Q: The target is acyl carrier protein from Bacteroidota: MERDELLEMAREEIFDKMHEFNYINNIEVIDDVREDSNLSSDLAMDIFDLLEVLMGIEEKMDIRIPDDVFGDKSVDELTVGIFVDMLYDWFKSK

The starting nanobody, numbered sequentially along its chain, is: EVQLVESGGGLVQPGGSLRLSCAASGRTFSDYQVGWFRQAPGKGRELVASISSNGGSTYYPDSVEGRFTISRDNAKRMVYLQMNSLRAEDTAVYYCAAAEAGGYVGAGPYWGQGTQVTVSS

The two are predicted to dock like this:
């Protein structure tokens, strides 16, 4: 699995789970979910939204992602790119 | 630091109602947002209701909107999920989860052990 494949999967999951945010934050197409989008300030995600995205990725890949992959970061410290980088680093370390 | 115990699950007929409870112990429960998740056989967990720490905001996905109601009593350290108009597809293990707003993602939420809800005629 390549980083670009994981990035696209993550963008799709974020877009699919942000149904209400599409109305509030004017996110109408998947291209609006950018690598530099902040999960909190740009995408209005909270911790439960992030958990749902992770659960979607786990289901698609038939894996379990440990709770501690993101270390001491809060949701407002993650962009889509950082989220994917940290998750990808975990995948490569297996 | 926070321990959660679900109760109230059981067998119910389609169209019936159940009320789930989530009892919390440990530190400052009033600082935590709480969600109810469910996991059907062979499927991943999905969020079915959440409530802010002070109870002022609630959220429901379309699949349960209008049928499920989350509420909380911070003095009793309880969160409730009232489930009405139950359908076979609501059959799942239901978990409550608590997470501190602004907390670290790596700490994760605290999870209960789950309570089984079965909707069958």
């Amino acid at each position: 699995m390549e980083r670009d494949e994981l990035l696209e999967m993550a963008r799709e999951e974020i877009f699919d789970k942000m149904h209400e945010f599409n109305y509030i934050n004017n996110i109408e197409v998947i291209d609006d979910v950018r690598e530099d989008s902040n999960l909190s300030s740009d995408l209005a995600m909270d911790i439960f939204d992030l958990l749902e995205v992770l659960m979607g990725i786990e289901e698609k890949m038939d894996i379990r992602i440990p709770d501690d992959v993101f270390g001491d970061k809060s949701v407002d410290e993650l962009t889509v790119g950082i989220f994917v980088d940290m998750l990808y680093d975990w995948f490569k370390s297996k | 630091e926070v321990q959660l115990v679900e109760s109230g699950g059981g067998l119910v007929q389609p169209g019936g109602s159940l009320r789930l409870s989530c009892a919390a112990s440990g530190r400052t429960f009033s600082d935590y947002q709480v969600g109810w998740f469910r996991q059907a056989p062979g499927k991943g967990r999905e969020l079915v209701a959440s409530i802010s720490s002070n109870g002022g905001s609630t959220y429901y996905p379309d699949s349960v909107e209008g049928r499920f109601t989350i509420s909380r009593d911070n003095a009793k350290r309880m969160v409730y999920l009232q489930m009405n108009s139950l359908r076979a597809e609501d059959t799942a293990v239901y978990y409550c989860a608590a997470a501190e707003a602004g907390g670290y993602v790596g700490a994760g939420p605290y999870w209960g052990q789950g309570t089984q809800v079965t909707v069958s005629s």

A: Every structure and effect here comes from a model's prediction of the interface, not from measurement.

Q: Round 1 edits the binder with Q33D, V34M, G106P and P109F. What happens?

A: The design ranks far worse, with no reliable pose, so the start remains the current lead. There, binder Gln33 rests on target Phe48, binder Pro109 on target Leu51, and binder Gly106 makes a backbone hydrogen bond to target Gly71. Proline lacks a backbone NH and could disturb that pairing, but no edit is isolated.

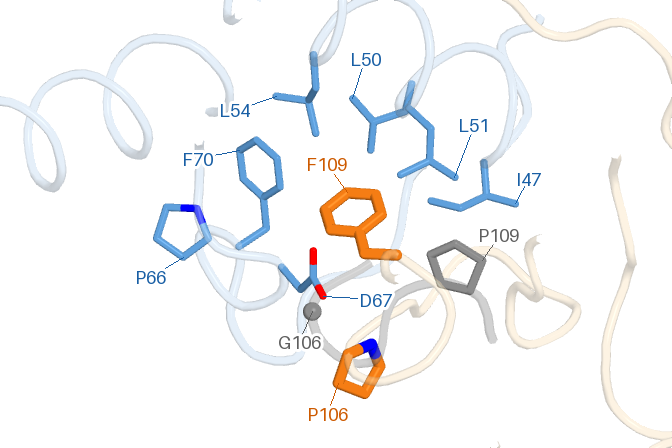
P109F and G106P near target Leu51, Asp67 and Phe70, with old side chains gray, new ones orange and target residues blue. Here and below, any dashes link polar atoms that lie close in one sampled model; the text counts only contacts that most of the models share.

Q: What about Q33L, A99F, V105I and A107T in round 2?

A: Predicted affinity increases, and this becomes the current lead. In CDR1, Leu33 keeps target Phe48 and adds Asp46. In CDR3, Phe99 lies against target Ile47, whereas alanine met Phe48. Binder Ile105 keeps valine's packing on target Ile47, Leu50, Phe70, Ser74 and Val75 and its backbone bond to Lys73, while adding packing on Lys73 and Leu78. Binder Thr107 has no lasting contact. Larger hydrophobic side chains plausibly cover this surface more fully.

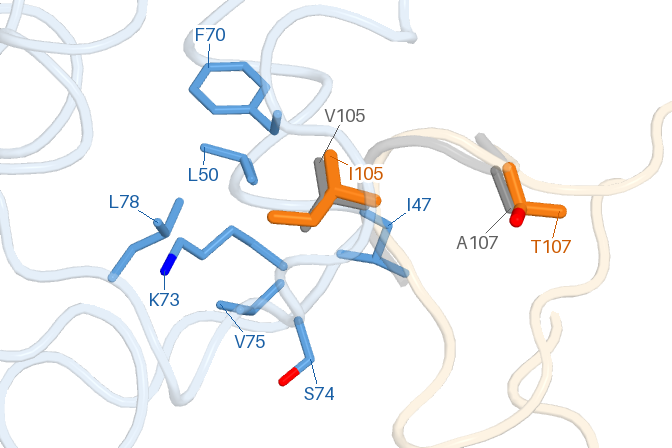
V105I and A107T with target Ile47, Leu50, Phe70 and Leu78.

Q: Round 3 tries N54D, F99P, I105V and G106A. How does it fare?

A: It ranks far worse and cannot be placed with confidence. Binder Asn54 has no steady contact to lose, but the other edits alter the CDR3 residues that meet target Ile47, Leu78 and Gly71, making them likelier causes.

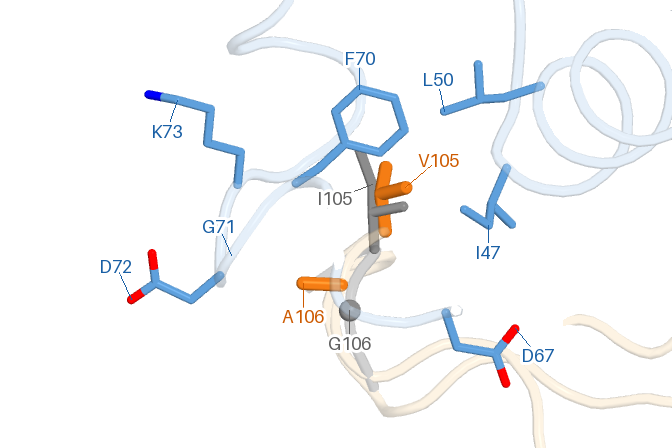
I105V and G106A beside target Ile47, Phe70 and Gly71.

Q: And round 4, with G35I, F99Y, Y104G and P109Q?

A: Predicted affinity decreases sharply, and the pose is uncertain. In the current lead, binder Gly35 grazes target Phe48 and binder Tyr104 leans on target Asp72. Isoleucine might crowd Phe48, or the more polar Tyr99 and Gln109 might suit target Ile47 and Leu51 poorly.

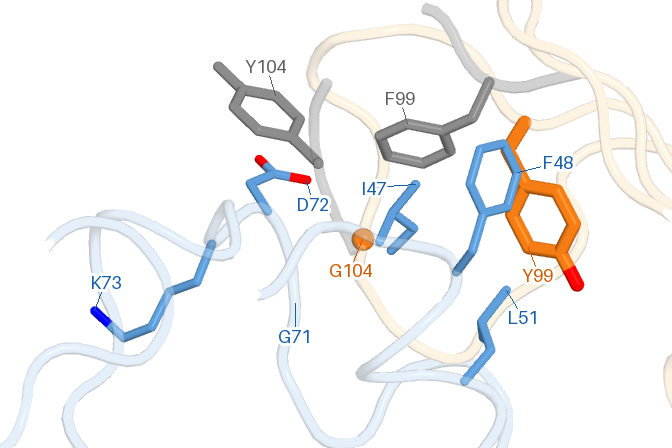
Y104G and F99Y with target Ile47, Phe48 and Asp72.

Q: Round 5 takes just I105V and G106A. What follows?

A: This pair ranks far worse, without a dependable pose. The starting binder docks with Val105, so suspicion falls on Ala106. Glycine may allow a backbone shape or close approach needed to bond with target Gly71.

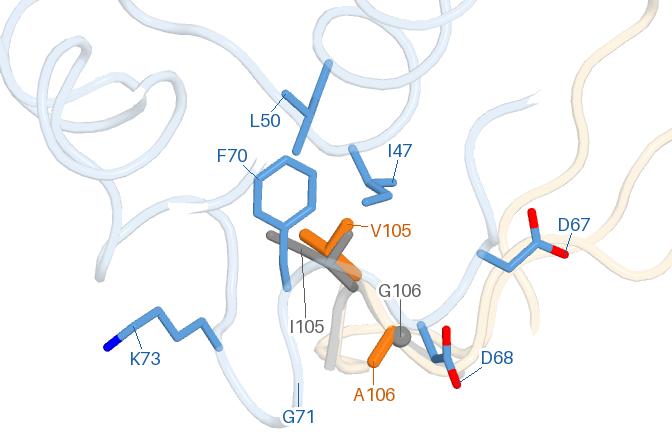
I105V and G106A near target Leu50, Gly71 and Lys73.

Q: How do V34L, S50R, F99I and G106H do in round 6?

A: They rank far worse, leaving no trustworthy contacts to read. In the current lead, binder Ser50 touches target Phe48, which binder Val34 only brushes, and binder Phe99 covers target Ile47. Losing the binder's Gly106 is again a possible cause, mixed with changes at those sites.

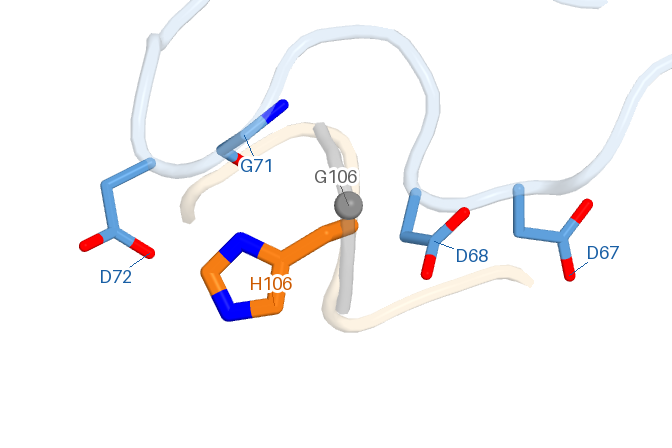
G106H with target Asp67, Asp68, Gly71 and Asp72.

Q: Round 7 pairs V34M with P109R. What is the result?

A: A large decrease in predicted affinity, with no settled pose. Arginine puts a long, charged side chain where binder Pro109 meets the hydrophobic target Leu51. That looks unfavorable, though V34M could also contribute.

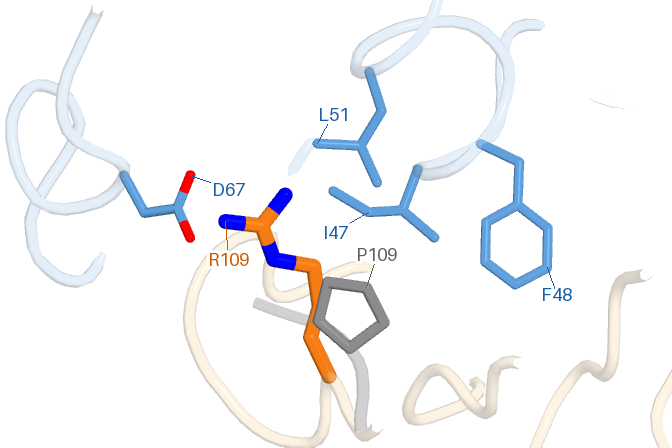
P109R, overlaid on the earlier pose, near target Ile47, Phe48, Leu51 and Asp67.

Q: What do F99Y, G103D, Y104F and I105V do in round 8?

A: The variant ranks far worse, and its placement is unreliable. Three edits are conservative, but they alter CDR3 residues touching target Ile47, Asp72 and the patch around Phe70. The other puts a charge at binder Gly103, which skims target Lys73 and Ser74. The contacts single out no cause.

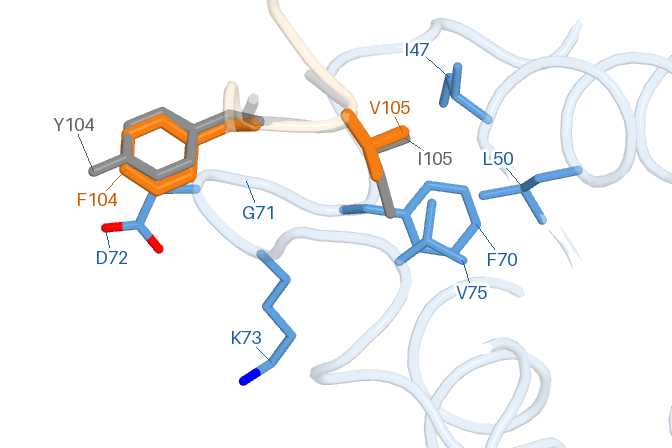
I105V and Y104F beside target Ile47, Phe70 and Asp72.

Q: Round 9 is G102K alone. Does it matter?

A: It ranks worse. Binder Gly102 lightly touches target Ser74, and lysine finds no steady partner. So small a contact change hardly explains the result; the loop may benefit from glycine's flexibility.

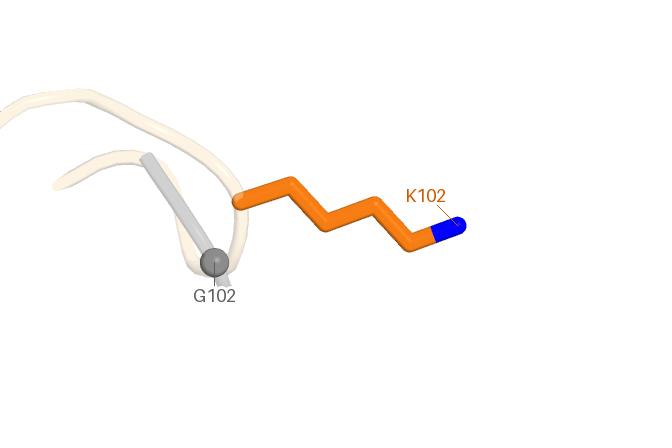
G102K, with no target residue near enough to draw.

Q: And F99H with G103H in round 10?

A: Predicted affinity decreases. Binder His99 still sits on target Ile47, while binder His103 grazes target Ser74 but no longer Lys73. A more polar ring may suit Ile47 less well, or the loop may miss its glycine.

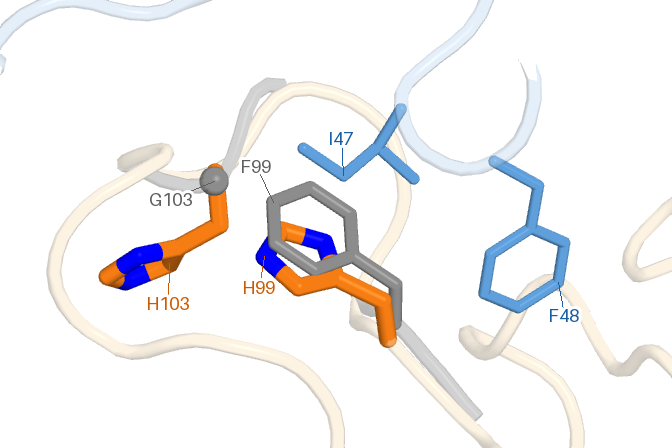
F99H and G103H with target Ile47 and Phe48.

Q: Round 11 makes the single edit I105L. How does it rank?

A: Far worse, with no convincing pose. Binder Ile105 nestles among target Ile47, Leu50, Phe70, Val75 and Leu78. Leucine is the same size but branches farther from the backbone than isoleucine or valine, so this pocket appears to select for shape as well as hydrophobicity.

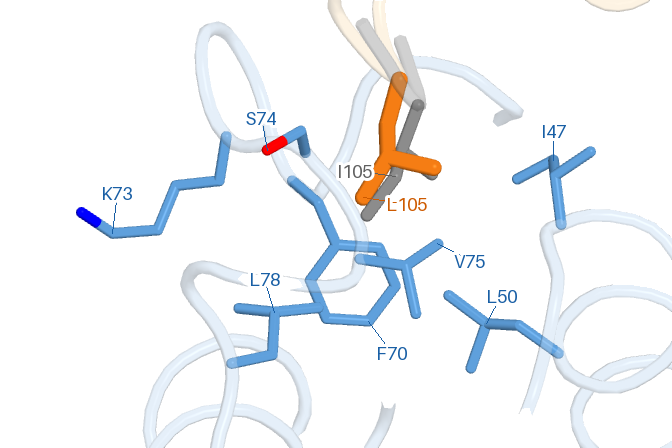
I105L among target Ile47, Leu50, Phe70, Val75 and Leu78.

Q: What comes of Y104Q and I105E in round 12?

A: Predicted affinity decreases steeply, and no clear binding mode emerges. Glutamate at binder position 105 would bury a charge in that hydrophobic pocket. This is the likelier problem, although the tyrosine against target Asp72 is also replaced.

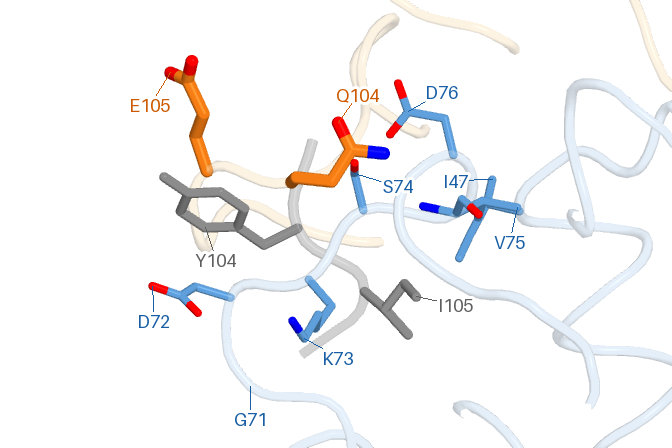
I105E and Y104Q, overlaid on the earlier pose, near target Ile47, Asp72 and Val75.

Q: Round 13 combines Y59I and G106R. What is predicted?

A: The design ranks far worse and lacks a reliable pose. It replaces both the CDR2 tyrosine that rests on target Phe21 and the CDR3 glycine bonded to target Gly71. Any attraction between arginine and nearby target aspartates seems insufficient to compensate.

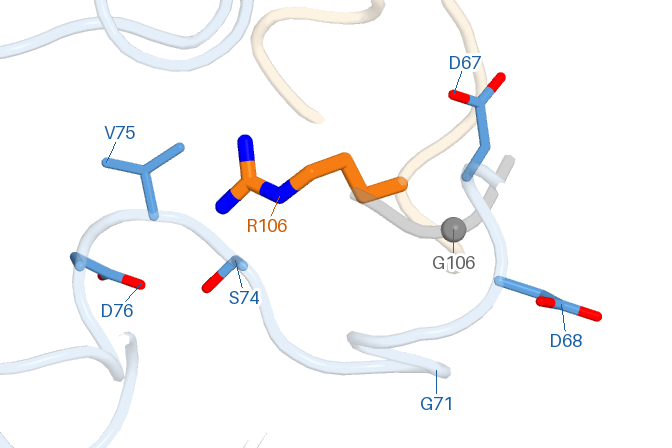
G106R, overlaid on the earlier pose, with target Asp67, Asp68 and Gly71.

Q: What does S50K do in round 14?

A: It ranks better and joins the current lead. In CDR2, Ser50 only packs against target Phe48. Lysine keeps that contact, adds packing on target Asp46, and forms salt bridges with Asp46 and Asp49. Its hydrocarbon stem and positive tip seem well matched to an aromatic ring flanked by acids.

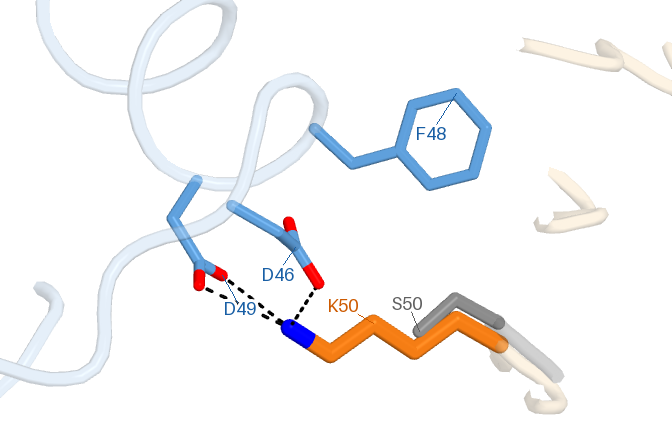
S50K with target Asp46, Phe48 and Asp49.

Q: Round 15 brings L33A, Y59V, G106L and P109E. How does that compare?

A: Predicted affinity decreases greatly, and the pose is unresolved. In the current lead, binder Leu33 covers target Asp46 and Phe48, while binder Tyr59 touches target Phe21 and hydrogen bonds to Glu20. Both side chains shrink, binder Gly106 is lost, and a charge replaces the proline against target Phe48 and Leu51. Any of these could hurt.

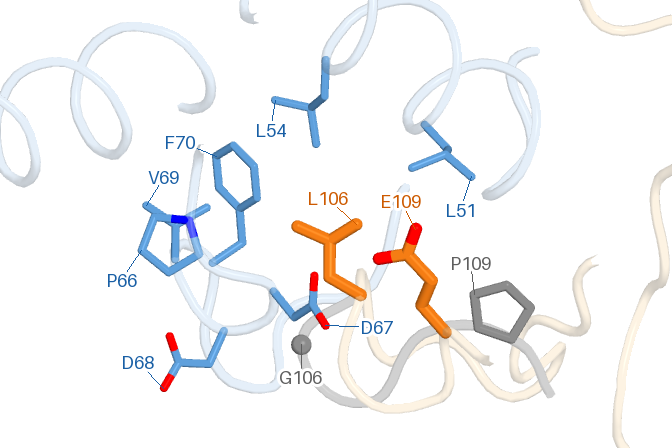
G106L and P109E near target Leu51, Asp67 and Phe70.

Q: And L33I, K50S, F99P and I105V in round 16?

A: These rank far worse, with no credible pose. Serine cannot make lysine's salt bridges to target Asp46 and Asp49, and the CDR3 edits trim side chains covering target Ile47. Both charge pairing and packing probably suffer.

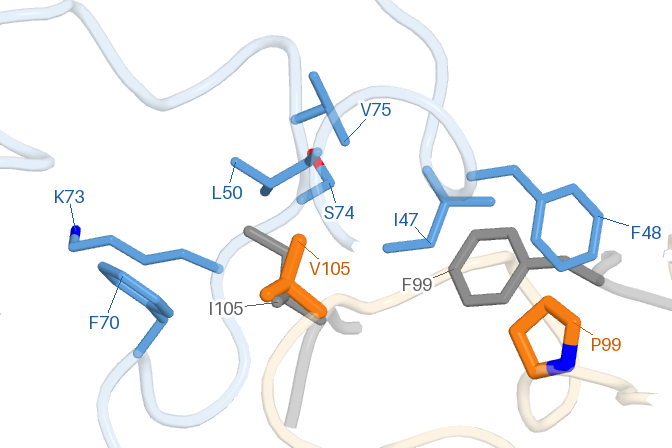
I105V and F99P beside target Ile47, Phe48 and Phe70.

Q: Round 17 tries Y59I, A97F, G102V and G106H. Where does it land?

A: It ranks far worse, and its docking is uncertain. Binder Ala97 already touches target Phe48, so phenylalanine may be too bulky there. The binder also loses two loop glycines and the tyrosine meeting target Glu20 and Phe21, so blame cannot be assigned.

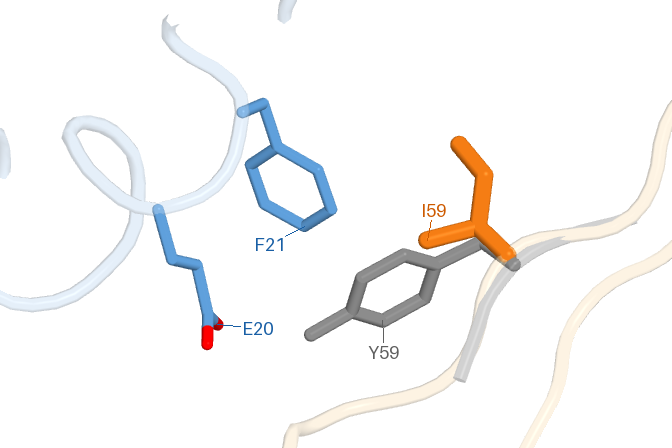
Y59I, overlaid on the earlier pose, with target Glu20 and Phe21.

Q: What about G35A, N54D, Y104G and P109L in round 18?

A: Predicted affinity increases, and all four edits carry forward. Binder Ala35 packs against target Phe48, which glycine only grazed. Binder Leu109 keeps target Leu51 and trades Phe48 for Asp67. Binder Gly104 gives up tyrosine's packing on target Asp72, so that ring is dispensable here, and binder Asp54 makes no steady contact.

Elsewhere, framework Phe37 and Trp111 gain target Leu51, while binder Leu33 leaves target Asp46 and binder Leu47 leaves target Phe48. Binder Asp62 is no longer near the like charge of target Glu20, but binder Arg45 approaches target Arg64. Better hydrophobic packing may explain the net gain, though no single edit can take credit.

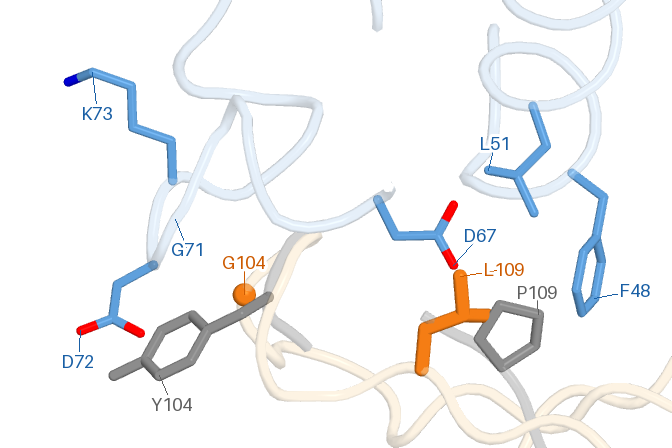
P109L and Y104G with target Phe48, Leu51, Asp67 and Asp72.

Q: Round 19 pairs S53A with A97V. What happens?

A: The pair ranks better and is kept. At the base of CDR3, Val97 presses against target Phe48, which alanine only brushes in the preceding lead. Binder position 53 has no stable contact either way, so valine is the likelier contributor, though it is not isolated. Binder Thr107 also gains a backbone hydrogen bond to target Gly71, binder Leu109 reaches target Ile47, and binder Arg45 packs against target Arg64.

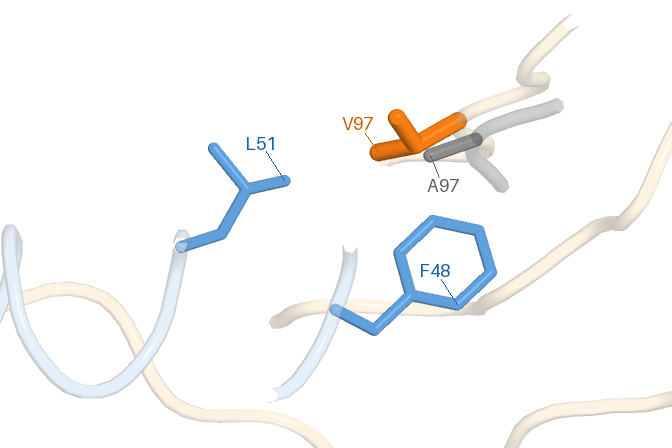
A97V beside target Phe48 and Leu51.

Q: Which design is best overall?

A: The round 19 design, which ranks far better than the start and has a confidently predicted interface. It carries Q33L, G35A, S50K, S53A, N54D, A97V, A99F, Y104G, V105I, A107T and P109L.

Its sequence is: EVQLVESGGGLVQPGGSLRLSCAASGRTFSDYLVAWFRQAPGKGRELVAKISADGGSTYYPDSVEGRFTISRDNAKRMVYLQMNSLRAEDTAVYYCVAFEAGGGIGTGLYWGQGTQVTVSS

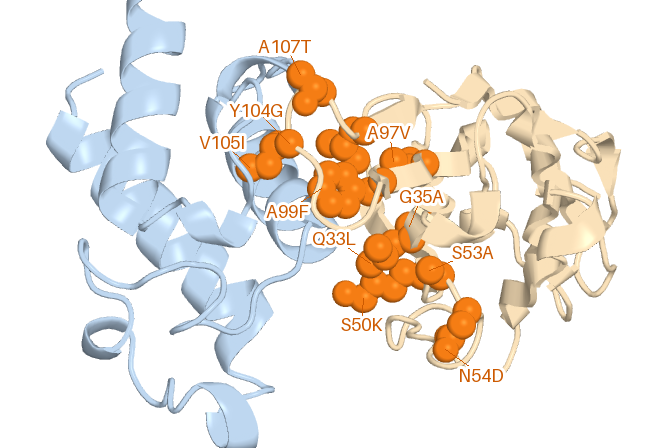
The whole final complex, with the target pale blue, the binder pale orange and side chains that differ from the start as orange spheres.

Q: What does this target want from a binder?

A: The predictions favor closely fitted hydrophobic cover for its helical face. Binder Leu33, Ala35, Phe37 and Val97 surround target Phe48; binder Phe99 and Leu109 cover target Ile47; and framework Phe37 and Trp111 meet target Leu51 and Met55. Beside this patch, they favor lysine at binder position 50, pairing with target Asp46 and Asp49.

In CDR3, they favor Ile105 in the pocket around target Phe70, with backbone bonds from binder residues 105 to 107 to target Lys73 and Gly71. They disfavor leucine at binder position 105 and lysine at 102. Replacing binder Gly106, or placing a charge at 105 or 109, also looks best avoided, although that evidence comes only from combined edits.